The target is an ankyrin repeat protein from Rickettsia.

Target sequence: MFEENINSIDKFGMTLLMLASKKGIIAVSLEFIKLLPPEMIIRADNNGNMAASYADTDKAFAEVRELLQEKQQNLLKNLASFLNKTFL

Starting minibinder sequence: SPNFTYQELLTINAAALVALDEVEGDGEGKLSRALSPEGQEMIKQIRQLIDVMSPELLAKVRKQAKPVRAAKKLRKAAKALGIDPALLNN

Here is the predicted structure of the unmutated complex.
């Protein structure tokens, strides 16, 4: 898997992390959570949804879903805190 | 555990756009260089976030930026008058 391809975005604004999460592919989703830069993890698609919104509901995927939700929340919290302190 | 709502996410992205516009509106880069190293990294991440937005999402973010700028201006005015800005967030 080439790193330049992990940042691919389709015509609907979906990242590979979103697609892997939607399909419930555990190993691929974990790899993207490790490798993607923060801006690609919190990126919203054309409908305003982040990857956690698509995460498969199967119990087998639950740990990945929780990890993704936690990482997204922490990254968004850090961004919001910076913006609030520095510019708002 | 609660997730950010659509409106909260839109507002965060709009605030990021406002911040990026302010930094880039300083053509000499003075605002960027005045930030801490952590702040400079955050601006880099914001630039990447905005640069890869779809046209549809960016249009929604731009619309939300107007009330974000208005709220910022109001908070600055309240601070200059000695009024607690928290009273303006309700």
């Amino acid at each position: 898997m080439f790193e330049e391809n992990i940042n691919s975005i389709d015509k609907f604004g979906m990242t590979l992390l979103m697609l892997a999460s939607k399909k419930g592919i555990i190993a691929v989703s974990l790899e993207f959570i490790k490798l993607l830069p923060p801006e690609m993890i919190i990126r919203a698609d054309n409908n305003g949804n982040m990857a956690a919104s698509y995460a498969d509901t199967d119990k087998a995927f639950a740990e990945v879903r929780e990890l993704l939700q936690e990482k997204q929340q922490n990254l968004l919290k850090n961004l919001a805190s910076f913006l609030n302190k520095t510019f708002l | 555990s609660p997730n950010f709502t659509y409106q909260e996410l839109l507002t965060i992205n709009a605030a990021a756009l406002v911040a990026l516009d302010e930094v880039e509106g300083d053509g000499e880069g003075k605002l960027s260089r005045a930030l801490s190293p952590e702040g400079q990294e955050m601006i880099k991440q914001i630039r990447q976030l905005i640069d890869v937005m779809s046209p549809e999402l960016l249009a929604k973010v731009r619309k939300q930026a107007k009330p974000v700028r208005a709220a910022k201006k109001l908070r600055k005015a309240a601070k200059a008058l000695g009024i607690d800005p928290a009273l303006l967030n309700n």

All structures and outcomes here are predictions from a structural model, likely but untested by experiment.

Could the swap S54→R give the binder a tighter hold on the target? No, the predicted hold is looser than the starting design's. The binder's S54 sits in the loop before helix 4 and forms a hydrogen bond with the target's N46. With arginine there, the binder can no longer be placed reliably. Serine holds its hydroxyl close to the backbone, and a long, charged side chain is probably a poor substitute at such short range.

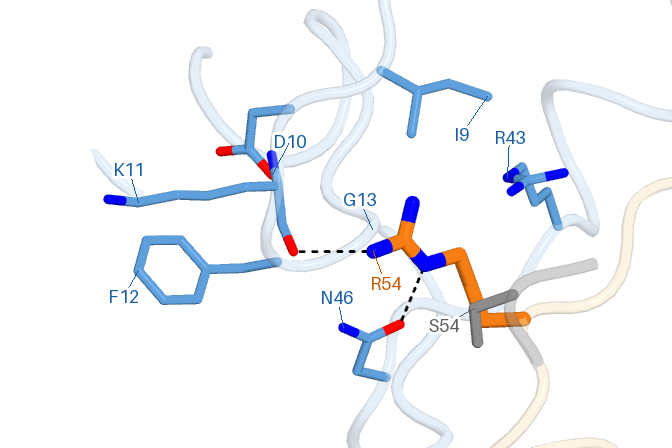
The binder's S54→R swap, with the old side chain in gray, the new one in orange, and target residues including I9, R43 and N46 in blue. Dashes in these pictures mark polar contacts in a single prediction; the description keeps to bonds found in a majority of the models.

How does binding shift, if at all, with E56→Y in the binder? It shifts downward in the prediction. E56, on helix 4, only grazes the target's N46, and the tyrosine candidate has no dependable bound arrangement. A bulky ring may be hard to accommodate beside this target loop, though so faint an original contact explains little.

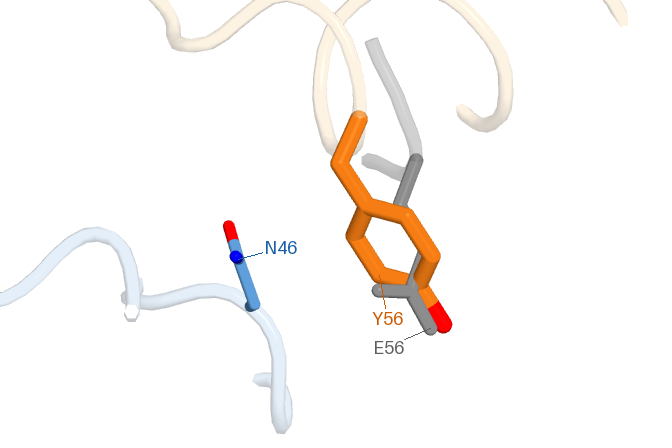
The binder's E56→Y swap beside the target's N46.

Does R75→M in the binder damage binding to the target? It does; predicted binding suffers. R75 lies farther along helix 4 and brushes the target's L88. Methionine might seem a natural partner for leucine, but the model is unsure where this candidate sits. The arginine's charge or polarity may matter in a way that the contacts do not reveal.

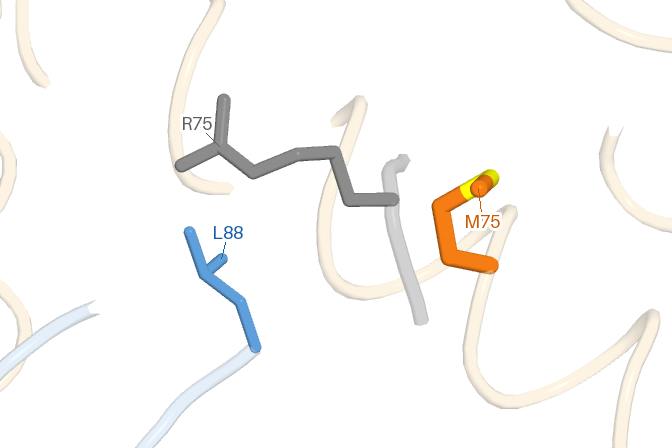
The binder's R75→M swap near the target's L88.

Would the binder swap E56→K help or hurt the interaction? It is predicted to hurt. The glutamate's light contact with the target's N46 gives way to a complex too uncertain to interpret. Lysine reverses the charge, but neutral tyrosine also does worse here, so positive charge alone is unlikely to explain both results.

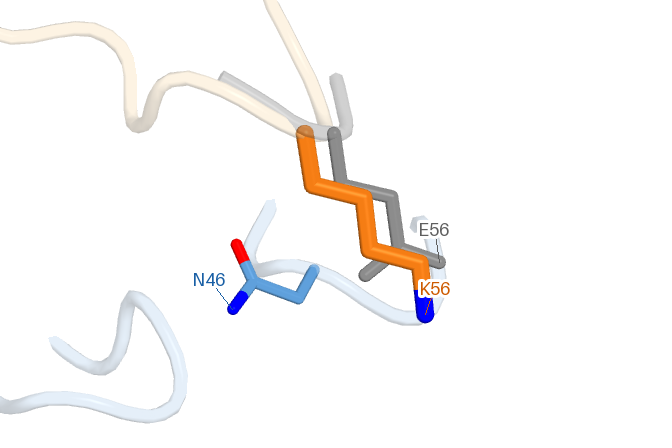
The binder's E56→K swap, shown with the target's N46.

Is it true or false that a binder carrying L35→H and the best design so far bind about equally? False; the candidate is expected to bind worse. L35 sits in a binder loop, just within reach of the target's T86, and no clear docking emerges with histidine. A polar ring may disturb the leucine's greasy surroundings, but the marginal target contact cannot establish that.

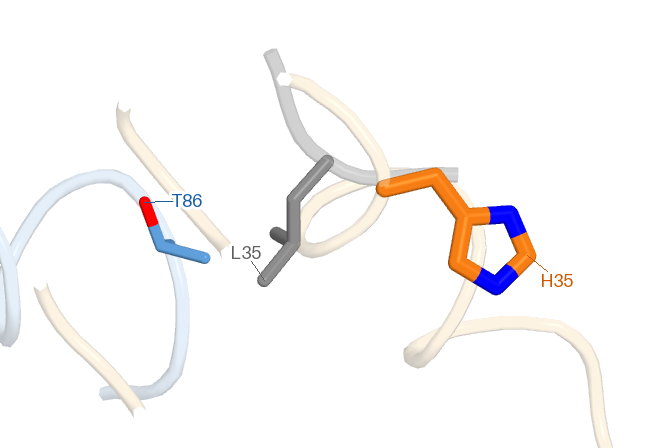
The binder's L35→H swap near the target's T86.

How, does I43→K in the binder change binding? It erodes predicted binding. I43, on helix 3, nestles against the target's F82 and F87, whereas the lysine candidate finds no convincing position. Isoleucine offers those aromatic rings a nonpolar surface. Lysine would bring a charge into the same spot, where shielding it from water is probably costly.

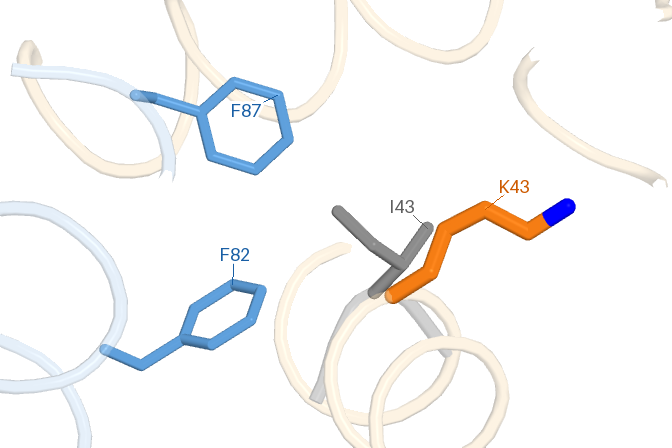
The binder's I43→K swap, overlaid on the earlier design's pose, with the target's F82 and F87.

Could A19→T tighten the binder's hold on the target? No, the modelled hold loosens. A19, on helix 1, rests its methyl group against the target's F87, and with threonine the binder's placement becomes doubtful. Threonine is larger, more polar and less comfortable in a helix than alanine, and any of these traits could spoil a close fit against the ring.

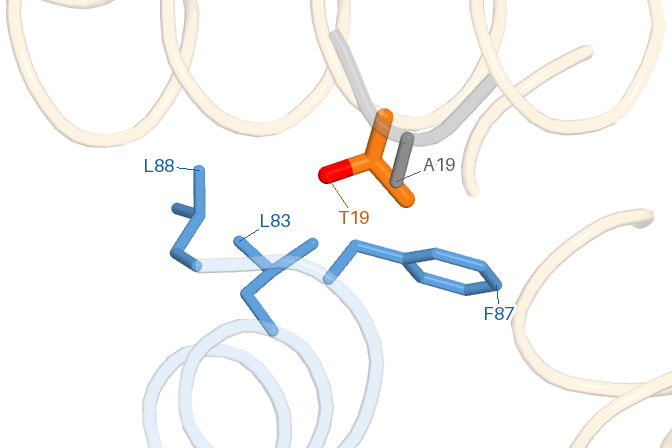
The binder's A19→T swap with the target's L83, F87 and L88.

Which way, if any, does binding shift when the binder carries S54→N? The computed shift is downward. Serine's hydrogen bond to the target's N46 has no identifiable replacement, because the new complex is poorly defined. Asparagine can form hydrogen bonds too, so this result and the arginine one suggest that the loop position depends on serine's size and geometry as well as its polarity. The starting design remains the best design so far.

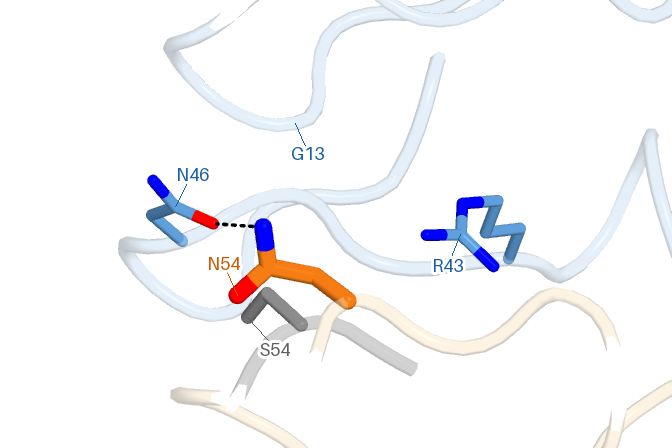
The binder's S54→N swap with the target's G13, R43 and N46.

Does the binder swap L57→R damage binding? It doesn't; predicted binding improves greatly. On helix 4, both leucine and arginine lie against the target's A44, and the binder's L49 now gains a contact with the target's I42. Arginine's carbon stem can stand in for leucine, while its charged tip may suit the polar target loop that includes D45, although no salt bridge is seen. This candidate becomes the best design so far, and R57 is carried forward.

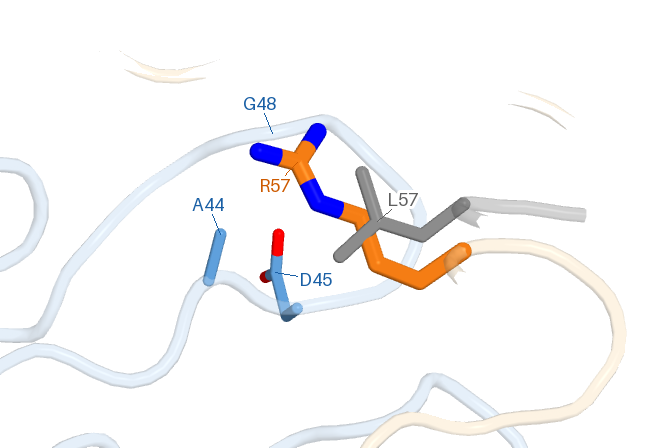
The binder's L57→R swap with the target's A44, D45 and G48.

Would E56→L help or hurt the binder's interaction with the target? It hurts badly, according to the model. In the best design so far, the binder's E56 both leans on the target's N46 and forms a hydrogen bond with it. Leucine's side chain cannot make that bond, and the candidate has no trustworthy placement. A sizeable, greasy group seems a poor neighbor for the target's amide.

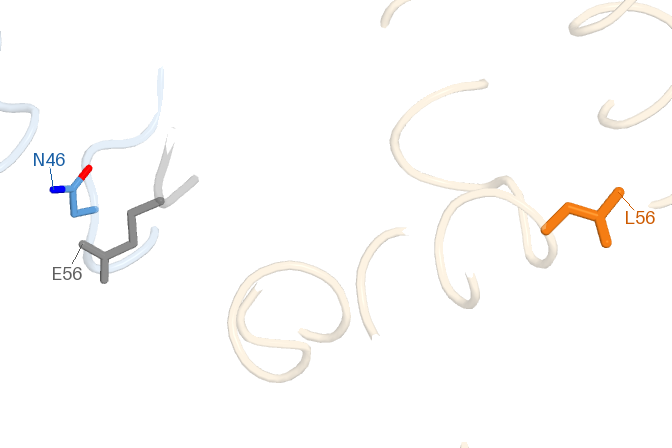
The binder's E56→L swap, superimposed on the earlier design's pose, beside the target's N46.

True or false: does a binder with L49→P bind about as well as the best design so far? False; it is predicted to bind far worse. L49, on helix 3, fits against the target's E39 and I42, and with proline the model cannot settle on a bound structure. Proline lacks leucine's reach and cannot donate the backbone hydrogen bond that a helix relies on. It probably both removes a contact and distorts a helix that carries several others.

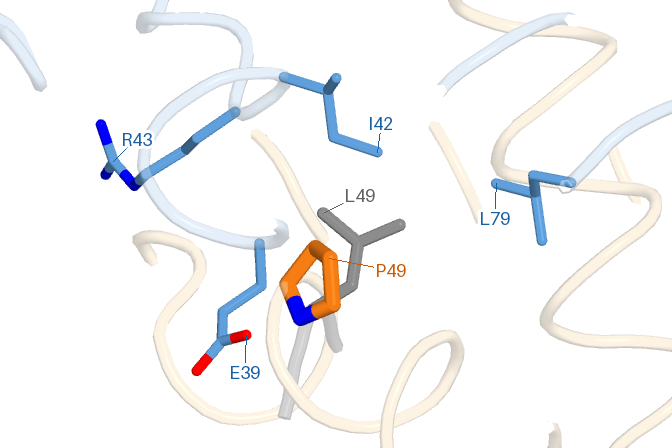
The binder's L49→P swap, overlaid on the earlier design's pose, with the target's E39, I42, R43 and L79.

What, briefly, does Q48→K in the binder do to binding? It boosts predicted binding. This helix 3 position lies against the target's E39 before and after the swap. A positive lysine is a chemically reasonable neighbor for a negative glutamate, but no salt bridge appears, and the unchanged contact leaves the gain unexplained. K48 joins R57 in the best design so far.

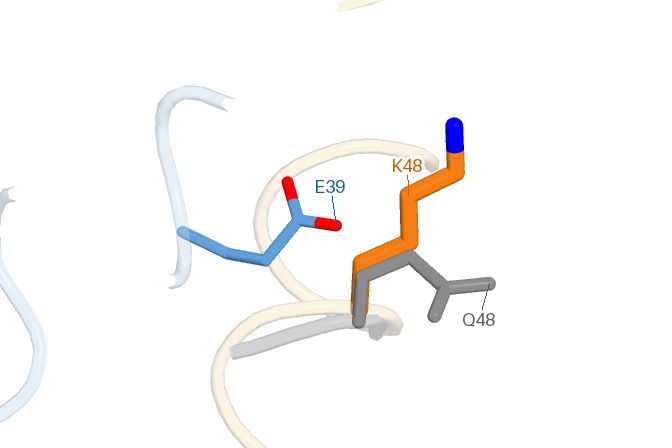
The binder's Q48→K swap beside the target's E39.

Could E56→S give the binder a firmer hold? No, the expected hold stays similar. Serine gives up the hydrogen bond to the target's N46 and only skims that residue, while the binder's L35 picks up a contact with the target's F82. The bond and the negative charge therefore look dispensable, perhaps offset by the new contact. A small polar residue seems to fit where tyrosine, lysine and leucine do not. E56 is retained.

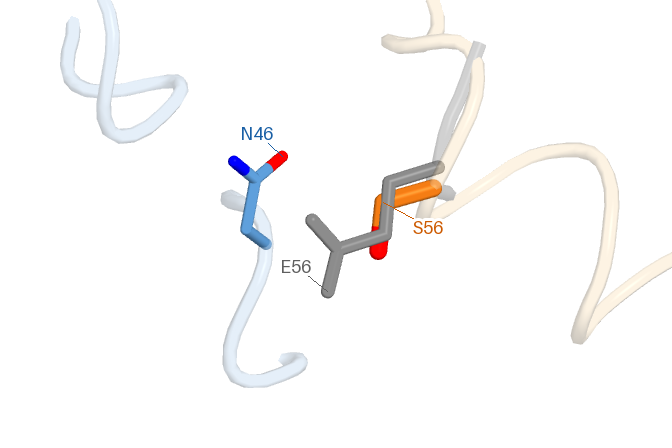
The binder's E56→S swap next to the target's N46.

Does binding shift with R57→Q in the binder, and in which direction? It shifts downward in the model. Arginine sits firmly against the target's A44, whereas glutamine makes only glancing contact with the target's A44, D45 and G48. Since leucine makes the contact yet also trails arginine, the advantage plausibly comes from combining a long stem with a positive tip. R57 stays.

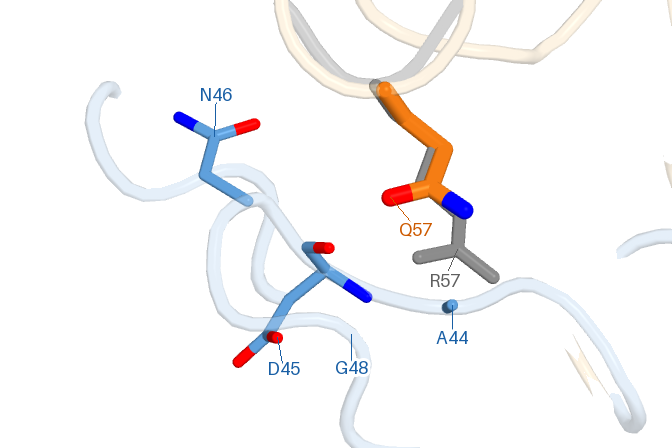
The binder's R57→Q swap with the target's A44, D45, N46 and G48.

Is binding damaged by the binder swap K48→A? It isn't; predicted binding is stable. Alanine still meets the target's E39, despite being short and uncharged. This argues against charge attraction as the main reason lysine outperforms glutamine. Both lysine and alanine may simply sit better at this point in the helix, though the contacts do not say why. K48 is kept.

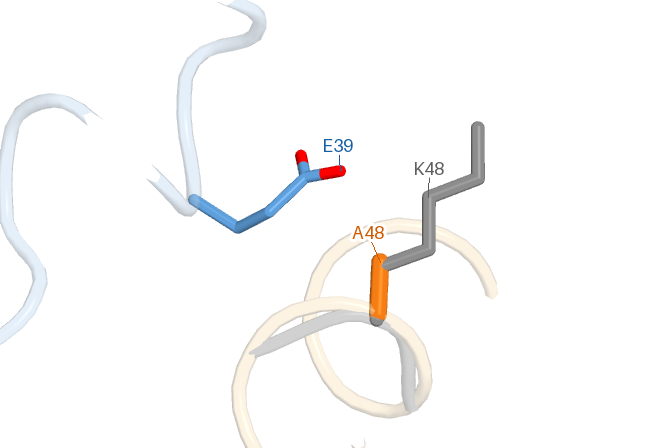
The binder's K48→A swap next to the target's E39.

Would Q45→F in the binder help or hurt the interaction? It is predicted to help. Q45, on helix 3, hardly reaches the target's P38 and E39, while phenylalanine settles against both and extends to the target's I42. Its broad ring probably covers a nonpolar patch formed by the proline, the isoleucine and the glutamate's carbon stem. F45 is carried forward with K48 and R57 in the best design so far.

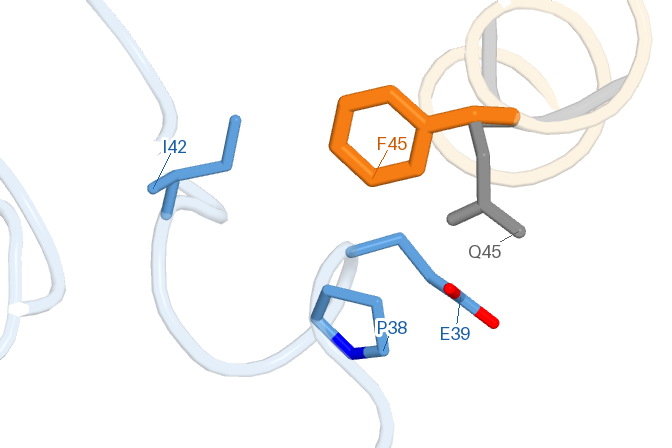
The binder's Q45→F swap with the target's P38, E39 and I42.

Is it true that a binder with F4→Y and the best design so far bind about equally? True, their computed binding is about equal. In the binder's opening loop, F4 lies along the target's Q73, L76 and K77. Tyrosine keeps the contacts with Q73 and L76 but loses the close one with K77. The shared aromatic ring likely does most of the work, with no evident benefit from the hydroxyl. F4 remains.

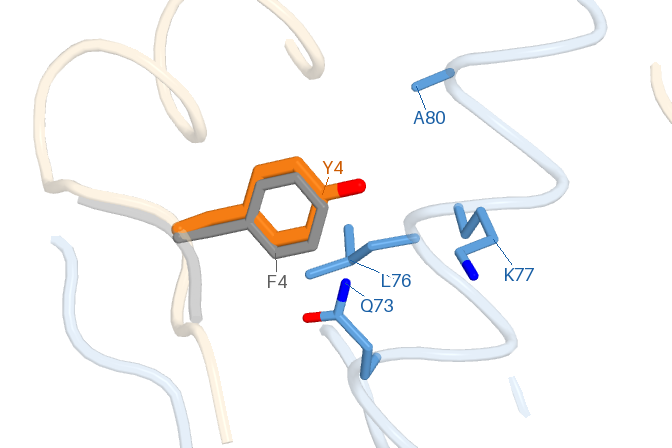
The binder's F4→Y swap with the target's Q73, L76, K77 and A80.

In short, how does N3→L in the binder change binding? It leaves predicted binding much as it is. N3, in the same loop, forms a hydrogen bond with the target's Q73, and leucine rests against that residue instead. Glutamine offers both a polar tip and a carbon stem, so one kind of contact may roughly replace the other. The swap is not kept.

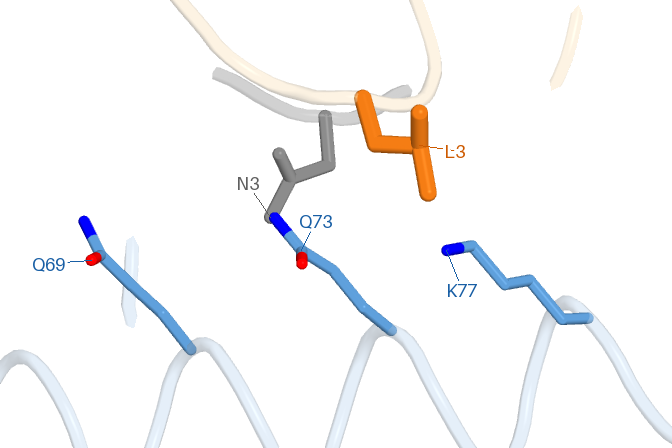
The binder's N3→L swap with the target's Q69, Q73 and K77.

The best design overall combines Q45→F, Q48→K and L57→R. It is predicted to bind far better than the starting design, and its interface is modelled with confidence.

Final sequence: SPNFTYQELLTINAAALVALDEVEGDGEGKLSRALSPEGQEMIKFIRKLIDVMSPERLAKVRKQAKPVRAAKKLRKAAKALGIDPALLNN

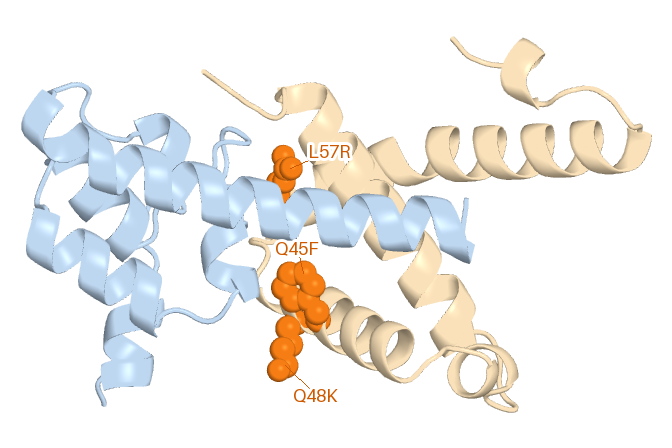
The whole final complex, with the target in pale blue, the binder in pale orange, and the side chains that differ from the start as orange spheres.

Against this target, the predictions favor a binder that covers the helical stretch from L76 to F87 with nonpolar side chains. The binder's F4, L9, I12, A19, V23, M42, I43 and I46 do that job. Among those varied, position 4 accepts either phenylalanine or tyrosine, position 19 prefers small alanine to threonine, and position 43 prefers a hydrophobic residue to a charged one. The target's patch at P38, E39 and I42 likewise favors substantial nonpolar groups, supplied by the binder's F45 and L49, with either lysine or alanine at binder position 48.

Along the target's loop from R43 to G48, the predictions favor more polar partners: serine at binder position 54, glutamate or serine at 56, and especially the long, positive arginine at 57. They argue against larger residues at binder position 54, tyrosine, lysine or leucine at 56, and proline at 49. Even lightly contacting positions call for care, since histidine in place of the binder's L35 and methionine in place of its R75 each weaken predicted binding.